The target is the PNT domain of the human GA-binding protein alpha chain.

Target sequence: AALEGYRKEQERLGIPYDPIQWSTDQVLHWVVWVMKEFSMTDIDLTTLNISGRELCSLNQEDFFQRVPRGEILWSHLELLRKYV

Starting minibinder: PSAKELKKAFLSLLKIYAKAAEKKVKKASKSSSSSSLSKAKKALRLLRGFIKSIKKVIRKSPPISRIELLIELAKDNFGDALN

Computed backbone of the complex, before any changes:
């Protein structure tokens, strides 16, 4: 459901399946979609103003320092990257 | 429109969404359905969190294209507040 839902958005908007290819705007689109899908009320959108390449270069520890309450974002990113 | 005009229009749109979501909570509080009230309150909290985060973004003076993207994301994800 989570994977299929975002794949539908990616197809609608031409967003690459592989997050490493995302522009900073496409990273932002993904963050907002996950926020809405998983009812995340406390994500600071300024913390992930980075490209997909930069996003995918973060290890888990670095990611959580940027996004302290980003467990769902991290898990969803891992899911997207696994099934490219 | 200028970046300043677009920011003002965006904040106005978000206020409209917030007022609509608040109205839905008020309407749900009058019904016998605790599930309906809980759902409306959750939607309002999510929208308010989004608005708080948007205000942080627009203070950093993003390019017009980024503001336009955020407007479309708001419509796609929260426009149902008007239904």

Every structure and outcome here is computed, not measured, and comes from comparing predicted interfaces.

The first trial makes S38K and R45K in helix 2 of the starting binder, which has no reliable placement on the target. Is this variant a poorer binder? No, it is predicted to be a better one, and it becomes the incumbent, the design that further substitutions build on. K45 rests against target T41, while K38 makes no lasting contact. That suggests position 45 matters more, although neither substitution is tested alone.

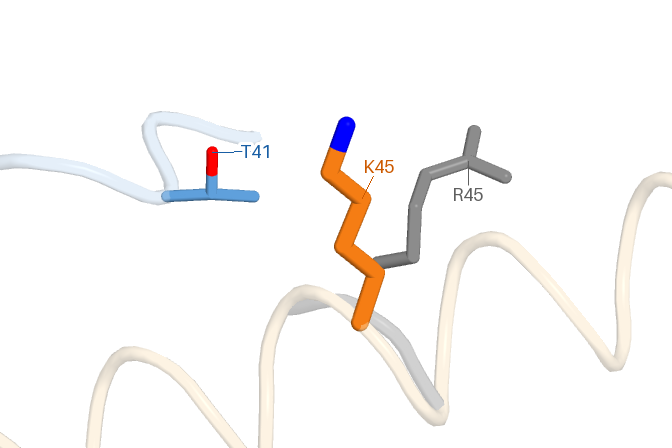
R45K beside target T41, with the old side chain in gray, the new one in orange and the target in blue. Each close-up shows one of several predicted models, with close polar atoms joined by dashes; the text goes by what most predictions agree on, which may be fewer bonds.

In helix 3, binder R66 forms a salt bridge with target D25, hydrogen-bonds to T24 and N49, and touches L28. What does R66K do to the strength of the complex? The prediction is a large weakening, with no dependable placement, so arginine stays. Its broad guanidinium group may supply an anchor that lysine cannot match in this design.

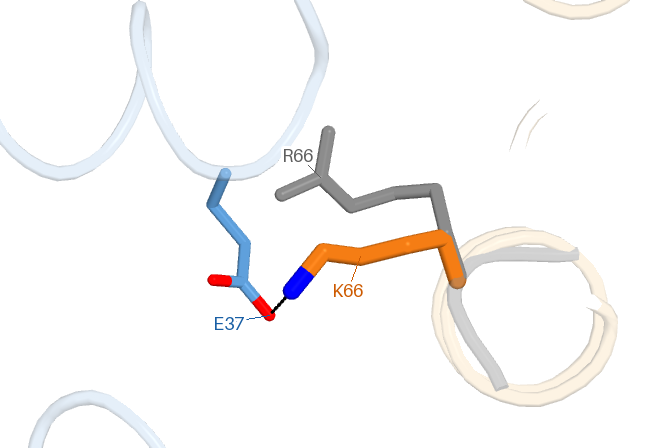
R66K with target E37, the earlier binder overlaid on the variant's pose.

Nearby, binder L69 lies against target D25. Does L69K gain or lose affinity? It loses a great deal of predicted affinity and is dropped. The binder no longer settles into a convincing position, so contacts cannot explain why a positive charge near an aspartate fares badly here.

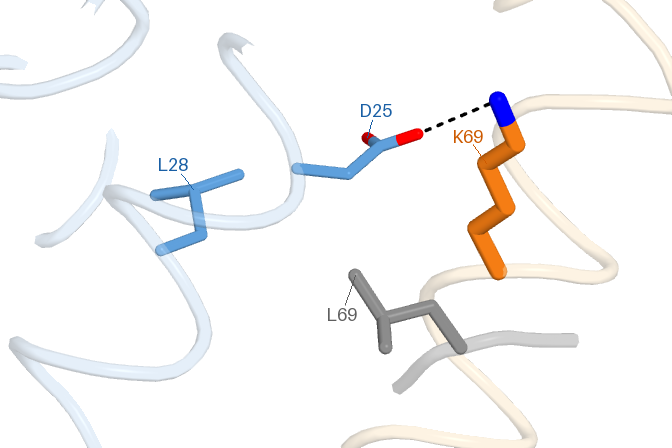
L69K with target D25 and L28.

The next trial combines K42S, L46S, S53W and L69N. On the target, the binder's K42 grazes S39, its L46 meets K36, S39 and T41, its S53 hydrogen-bonds to the backbone of I43 and L45, and its L69 touches D25. Does binding get worse or better? Much worse, the prediction says, and the incumbent stands. No reliable complex emerges. Losing leucine packing and crowding a small serine's site are both plausible causes.

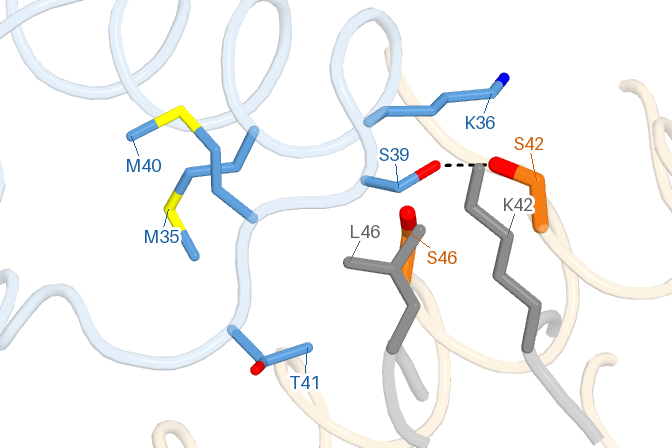
L46S and K42S with target M35, K36, S39, M40 and T41.

Now come A43E, K56E, V57I and N77A. Binder A43 has no steady partner, K56 pairs with target D44, V57 touches target L45, and N77 meets target K36 through packing and a backbone hydrogen bond. Do these substitutions reduce the binder's hold? No, the modelled hold becomes far firmer, and all four carry forward.

E43 forms a salt bridge with target K36, and A77 keeps the backbone bond. E56 lies against target T46, while I57 brushes target L28, T46 and N49. Elsewhere, binder S53 trades its bond to target I43 for one to D44, and binder L73 reaches target L28. The new charge pair is an appealing explanation, but no single substitution can take the credit.

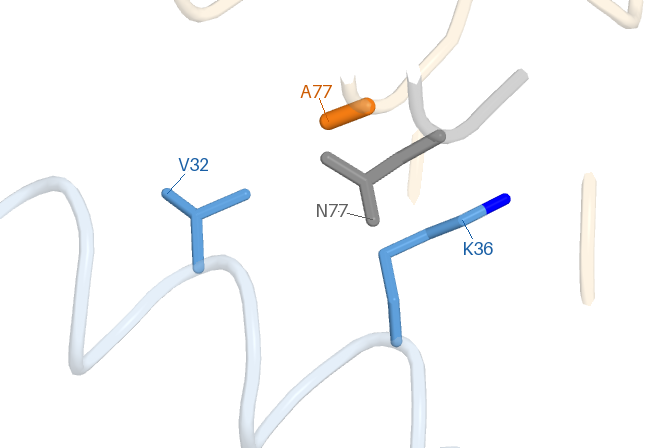
N77A with target V32 and K36.

R66K is tried on this incumbent, where the arginine packs and pairs with target D25 and hydrogen-bonds to N49. Would it make the binder better? Probably not; it looks worse, and is set aside. Lysine keeps those partners and adds a bond to target T24, but binder L46 loses target M35 and binder S53 loses target D44. The cost may therefore lie away from the substituted residue.

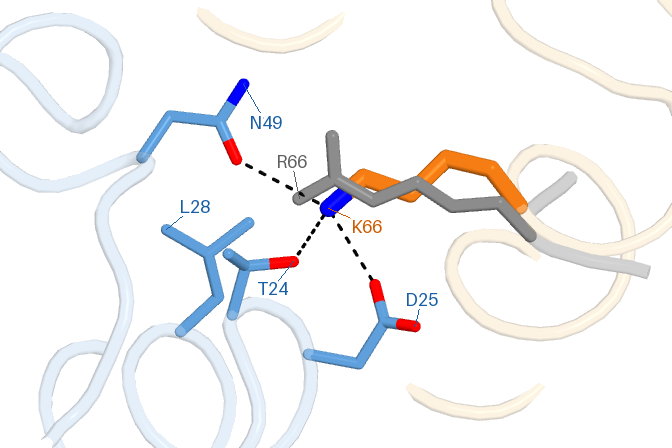
R66K with target T24, D25, L28 and N49.

R66Q changes the same arginine, alongside L73Y, which replaces a leucine nestled against target L28, H29 and V32. Is this variant a poorer binder than the incumbent? Yes, a far poorer one by prediction, and it is discarded. It cannot be placed with confidence. Glutamine gives up the charge facing target D25, and tyrosine may be too large for the leucine's site.

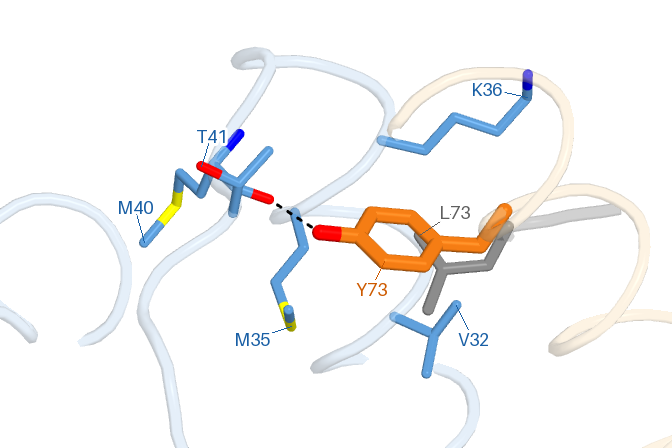
L73Y with target V32, M35, K36, M40 and T41, the earlier binder overlaid on the variant's pose.

Another trial joins L73Y to E43A, L46F and I57V. Besides that same leucine, these alter the salt bridge to target K36, the packing against target M35, K36 and T41, and the light contacts around target N49. What happens to the strength of the complex? It falls sharply in the prediction, and nothing is kept. Again there is no trustworthy placement. L73Y, shared with the previous trial, is a suspect, though the others may contribute.

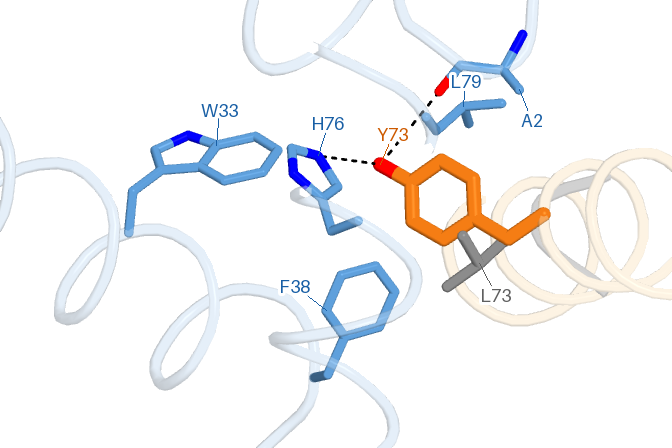
L73Y with target A2, W33, F38, H76 and L79, the earlier binder overlaid on the variant's pose.

Back in helix 2, binder K42 skims target S39 and T41, and F50 presses on target V32 and L45. Does a variant with K42Y and F50Y gain or lose affinity? It loses heavily in predicted affinity, leaving the incumbent in place. Y42 hydrogen-bonds to the target backbone at M35 and M40, and Y50 meets target L28 and V32. However, the binder shifts, losing the packing of K45 on target T41 and R66 on target D25. The added contacts seem to come at the expense of the overall fit.

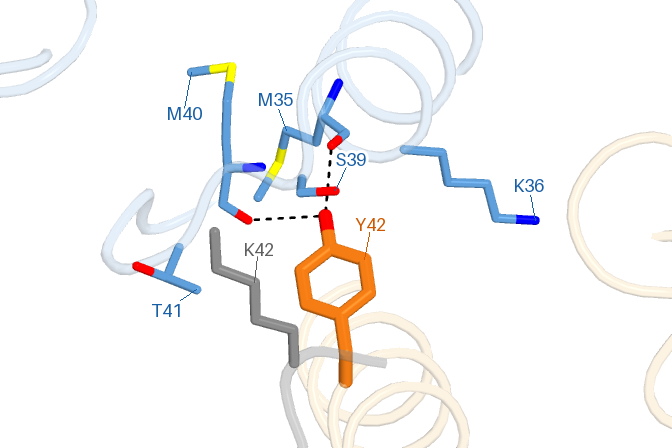
K42Y with target M35, K36, S39, M40 and T41.

R66Q and L69Q put glutamines in place of residues that lean on target D25, removing the arginine's salt bridge. Does binding get worse or better? Most likely neither, going by the prediction, so the incumbent remains. Q66 only grazes D25, Q69 still sits against it, and binder E43 loses its bridge to target K36. Binder K42 settles onto target S39 and T41, which may compensate. Neither salt bridge appears indispensable here.

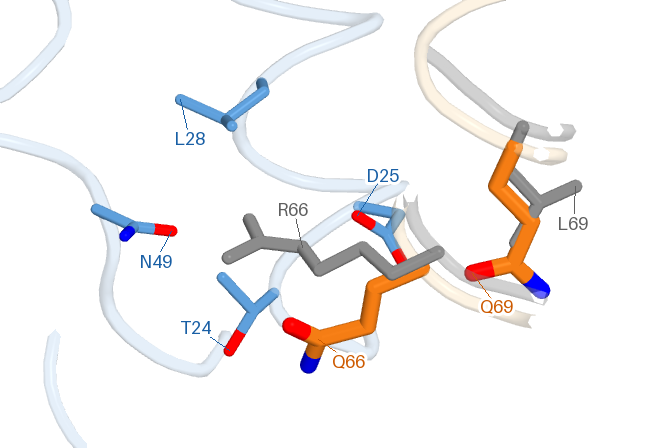
R66Q and L69Q with target T24, D25, L28 and N49.

Binder S61 sits in a loop with no lasting target contact. Does S61N reduce the binder's hold? Yes, the computed hold is reduced, and serine stays. Asparagine finds no partner either, so local contacts offer no explanation. The effect may be indirect: binder L46 trades target M35 for M40, and binder L73 loses target L28.

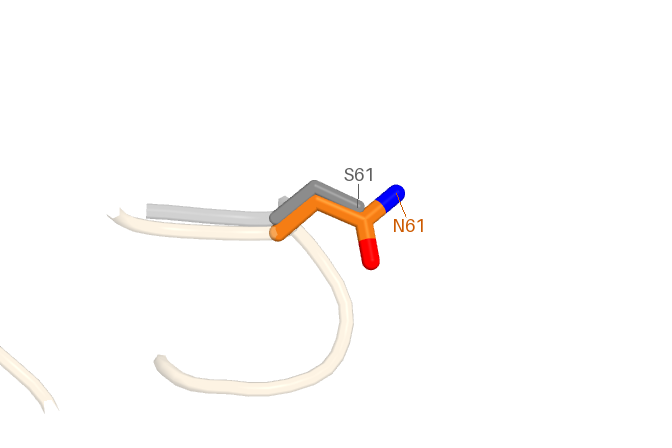
S61N, with no target residue close enough to draw.

Binder L69 still rests on target D25. Would L69K make the present incumbent better? Probably, yes, and this variant takes over as incumbent. K69 lies against D25 much as leucine does, with no salt bridge apparent. General attraction to the aspartate could help, but the same substitution does great harm in the third trial, so any benefit seems to depend on the surrounding sequence.

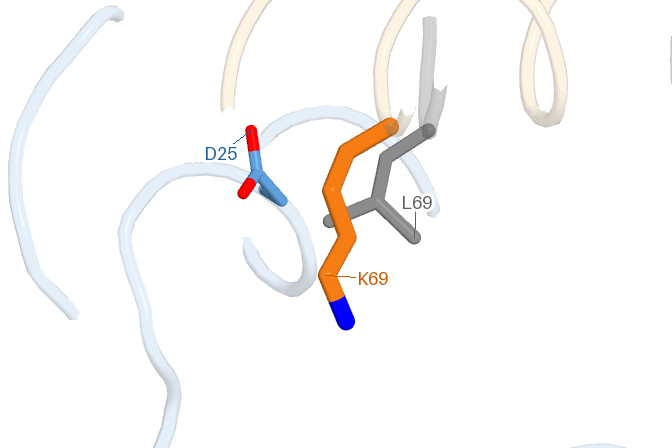
L69K with target D25.

L73Y now comes alone, replacing the leucine that contacts target L28, H29 and V32. Is the variant a poorer binder? Yes, it is predicted to be far poorer, and leucine is retained. Tyrosine touches target L13, D25 and H29, leaving L28 and V32, while binder S53 moves its backbone partner from target L45 to T46. The larger, more polar side chain apparently fits this hydrophobic patch badly and disturbs helix 2 as well.

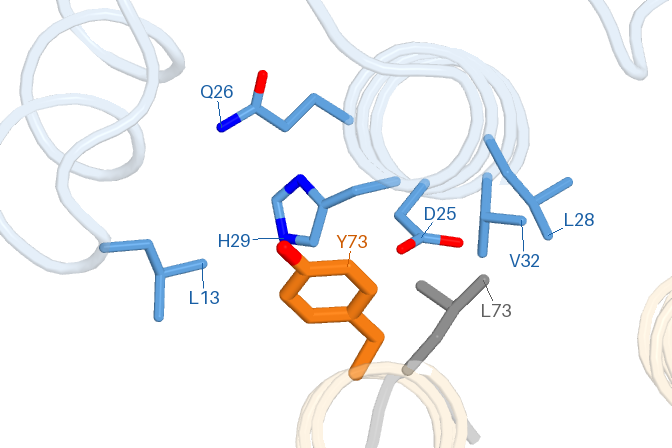
L73Y with target L13, D25, Q26, L28, H29 and V32.

Binder K45 touches target T41, while D76 pairs with target R12 but sits near the like charge of target E9. What do K45R and D76F do to the strength of the complex? Nothing notable in the prediction, so neither is adopted. R45 adds a salt bridge to target D42, and F76 lies against target H29, V32 and W33. These gains may be offset by losing the R12 bridge and the packing of binder L46 and F78 on target M35 and K36, respectively.

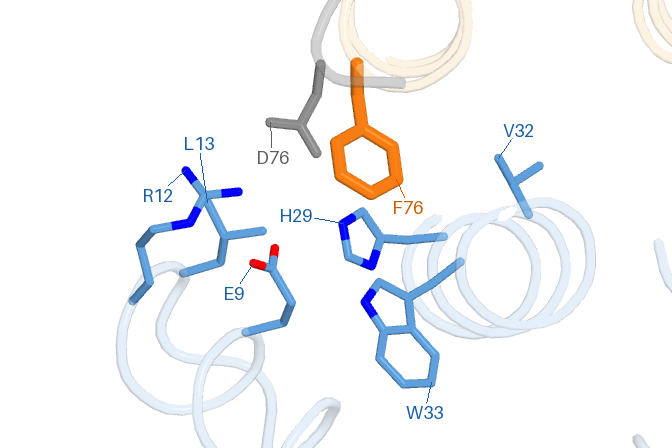
D76F with target E9, R12, L13, H29, V32 and W33.

Next are S53D, R66I, D76Q and A77Y. In that order, the old residues engage the target's L45 backbone, its T24, D25 and N49 cluster, its R12 and its K36. Do the substitutions loosen the binder's hold? Yes, the expected hold is greatly reduced, and all are dropped. Without a reliable complex the cause is uncertain, but salt bridges are removed, and a charged aspartate cannot donate a hydrogen bond as serine can.

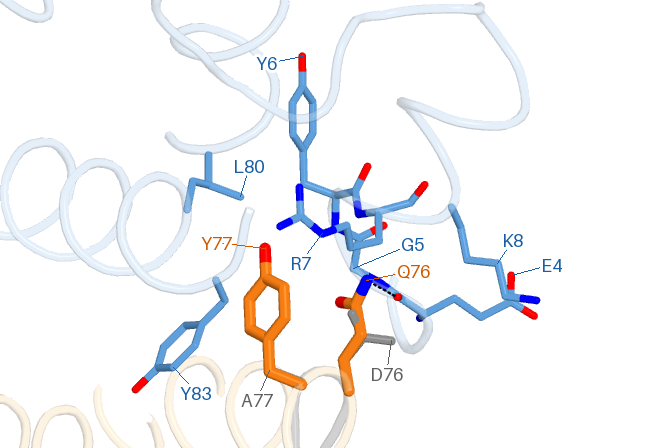
D76Q and A77Y with target E4 to K8, L80 and Y83, the earlier binder overlaid on the variant's pose.

Binder L46 contacts target M35 and T41, R66 and K69 meet target D25, and D76 pairs with target R12. Would L46F, R66Q, K69L and D76F make the binder better? Probably not; it looks much worse, and the incumbent stands. F46 keeps the leucine's partners, Q66 and L69 still meet target D25, and F76 reaches target W33 and K36. The lost bridges to D25 and R12 may contribute, as may binder F50 leaving target V32 and the reversal of the helpful L69K.

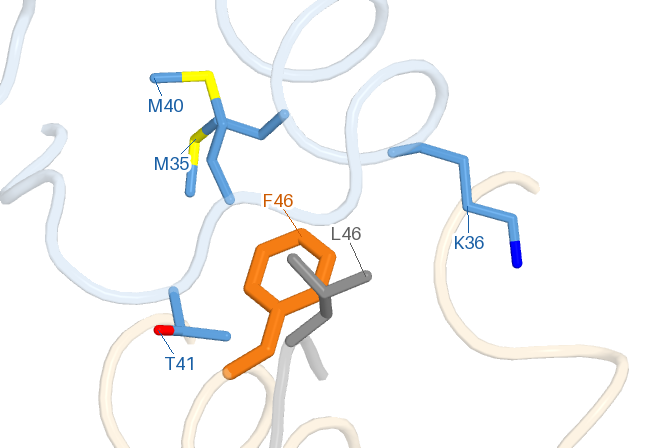
L46F with target M35, K36, M40 and T41.

R66K returns, now with K69 nearby and the arginine engaging target T24, D25 and N49. Does the variant bind more poorly than the incumbent? No, it is predicted to bind about equally well, and arginine stays. Lysine keeps the D25 salt bridge and hydrogen-bonds to T24 and N49. Binder L46 loses target M35 and T41, perhaps balanced by a new bridge from binder D80 to target K36.

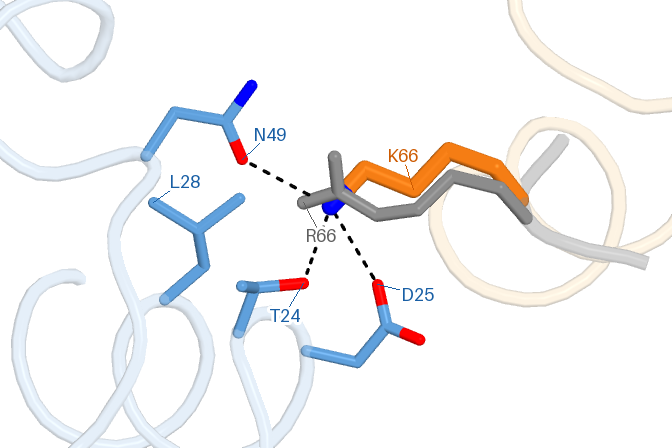
R66K among target T24, D25, L28 and N49.

Binder K42 lightly touches target S39 and T41, and E43 pairs with target K36. Would K42Q and E43Q improve the binder? Probably not; it looks unchanged, and the incumbent is kept. Q42 makes the same faint contacts, while Q43 merely brushes K36 and binder F78 loses contact with it. This again suggests that the E43 bridge is dispensable, at least when other residues change with it.

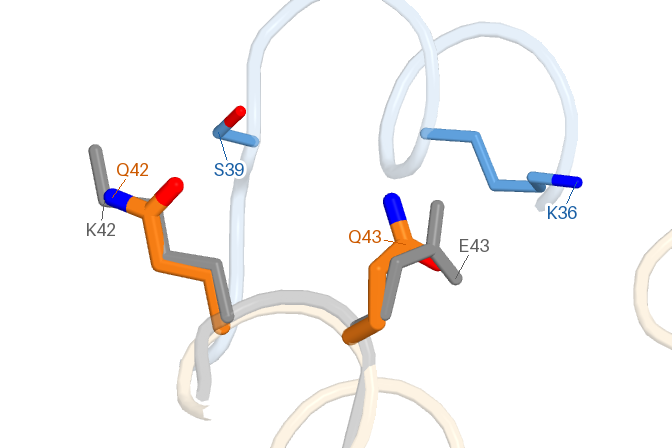
K42Q and E43Q with target K36 and S39.

The best design overall comes from the twelfth trial. It carries S38K, A43E, R45K, K56E, V57I, L69K and N77A, has a confidently modelled interface, and is predicted to bind far better than the start.

Its sequence: PSAKELKKAFLSLLKIYAKAAEKKVKKASKSSSSSSLKKAKKELKLLRGFIKSIKEIIRKSPPISRIEKLIELAKDAFGDALN

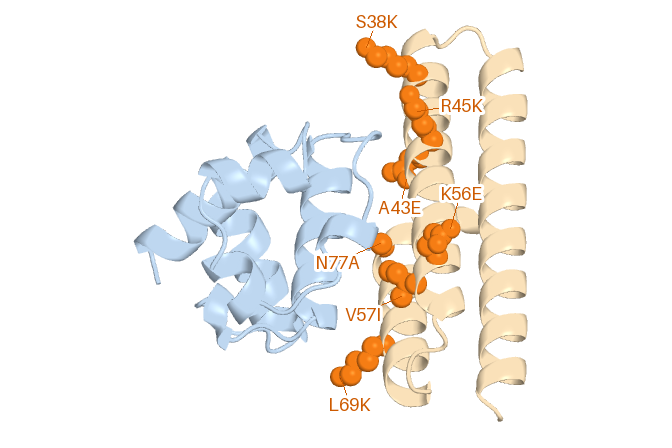
The whole final complex, with the target in pale blue, the binder in pale orange and side chains that differ from the start as orange spheres.

What does this target want from a binder? The predictions favor a hydrophobic center shared between helices 2 and 3: L46 against target M35 and T41, F50 against target V32 and L45, and L73 against target L28, H29 and V32. The evidence is clearest for leucine at 73. Beside this center, a small serine at binder position 53 bonds to the target's L45 backbone.

Around it, the predictions favor positive side chains at binder positions 66 and 69, facing target D25. Arginine is the safest choice at 66, with lysine matching it only in the best design, and lysine at 69 helps only after other substitutions are in place. Binder E43, A77 and F78 gather around target K36. Glutamines at binder positions 42 and 43 are tolerated together, as is R45 with F76.

The substitutions to avoid are L73Y above all, K42Y with F50Y, and S61N, despite its lack of target contact. Replacing binder L46 or S53 also looks risky, although those changes are only tested in groups. Throughout, the predictions favor preserving the fit of both helices over adding contacts at any one position.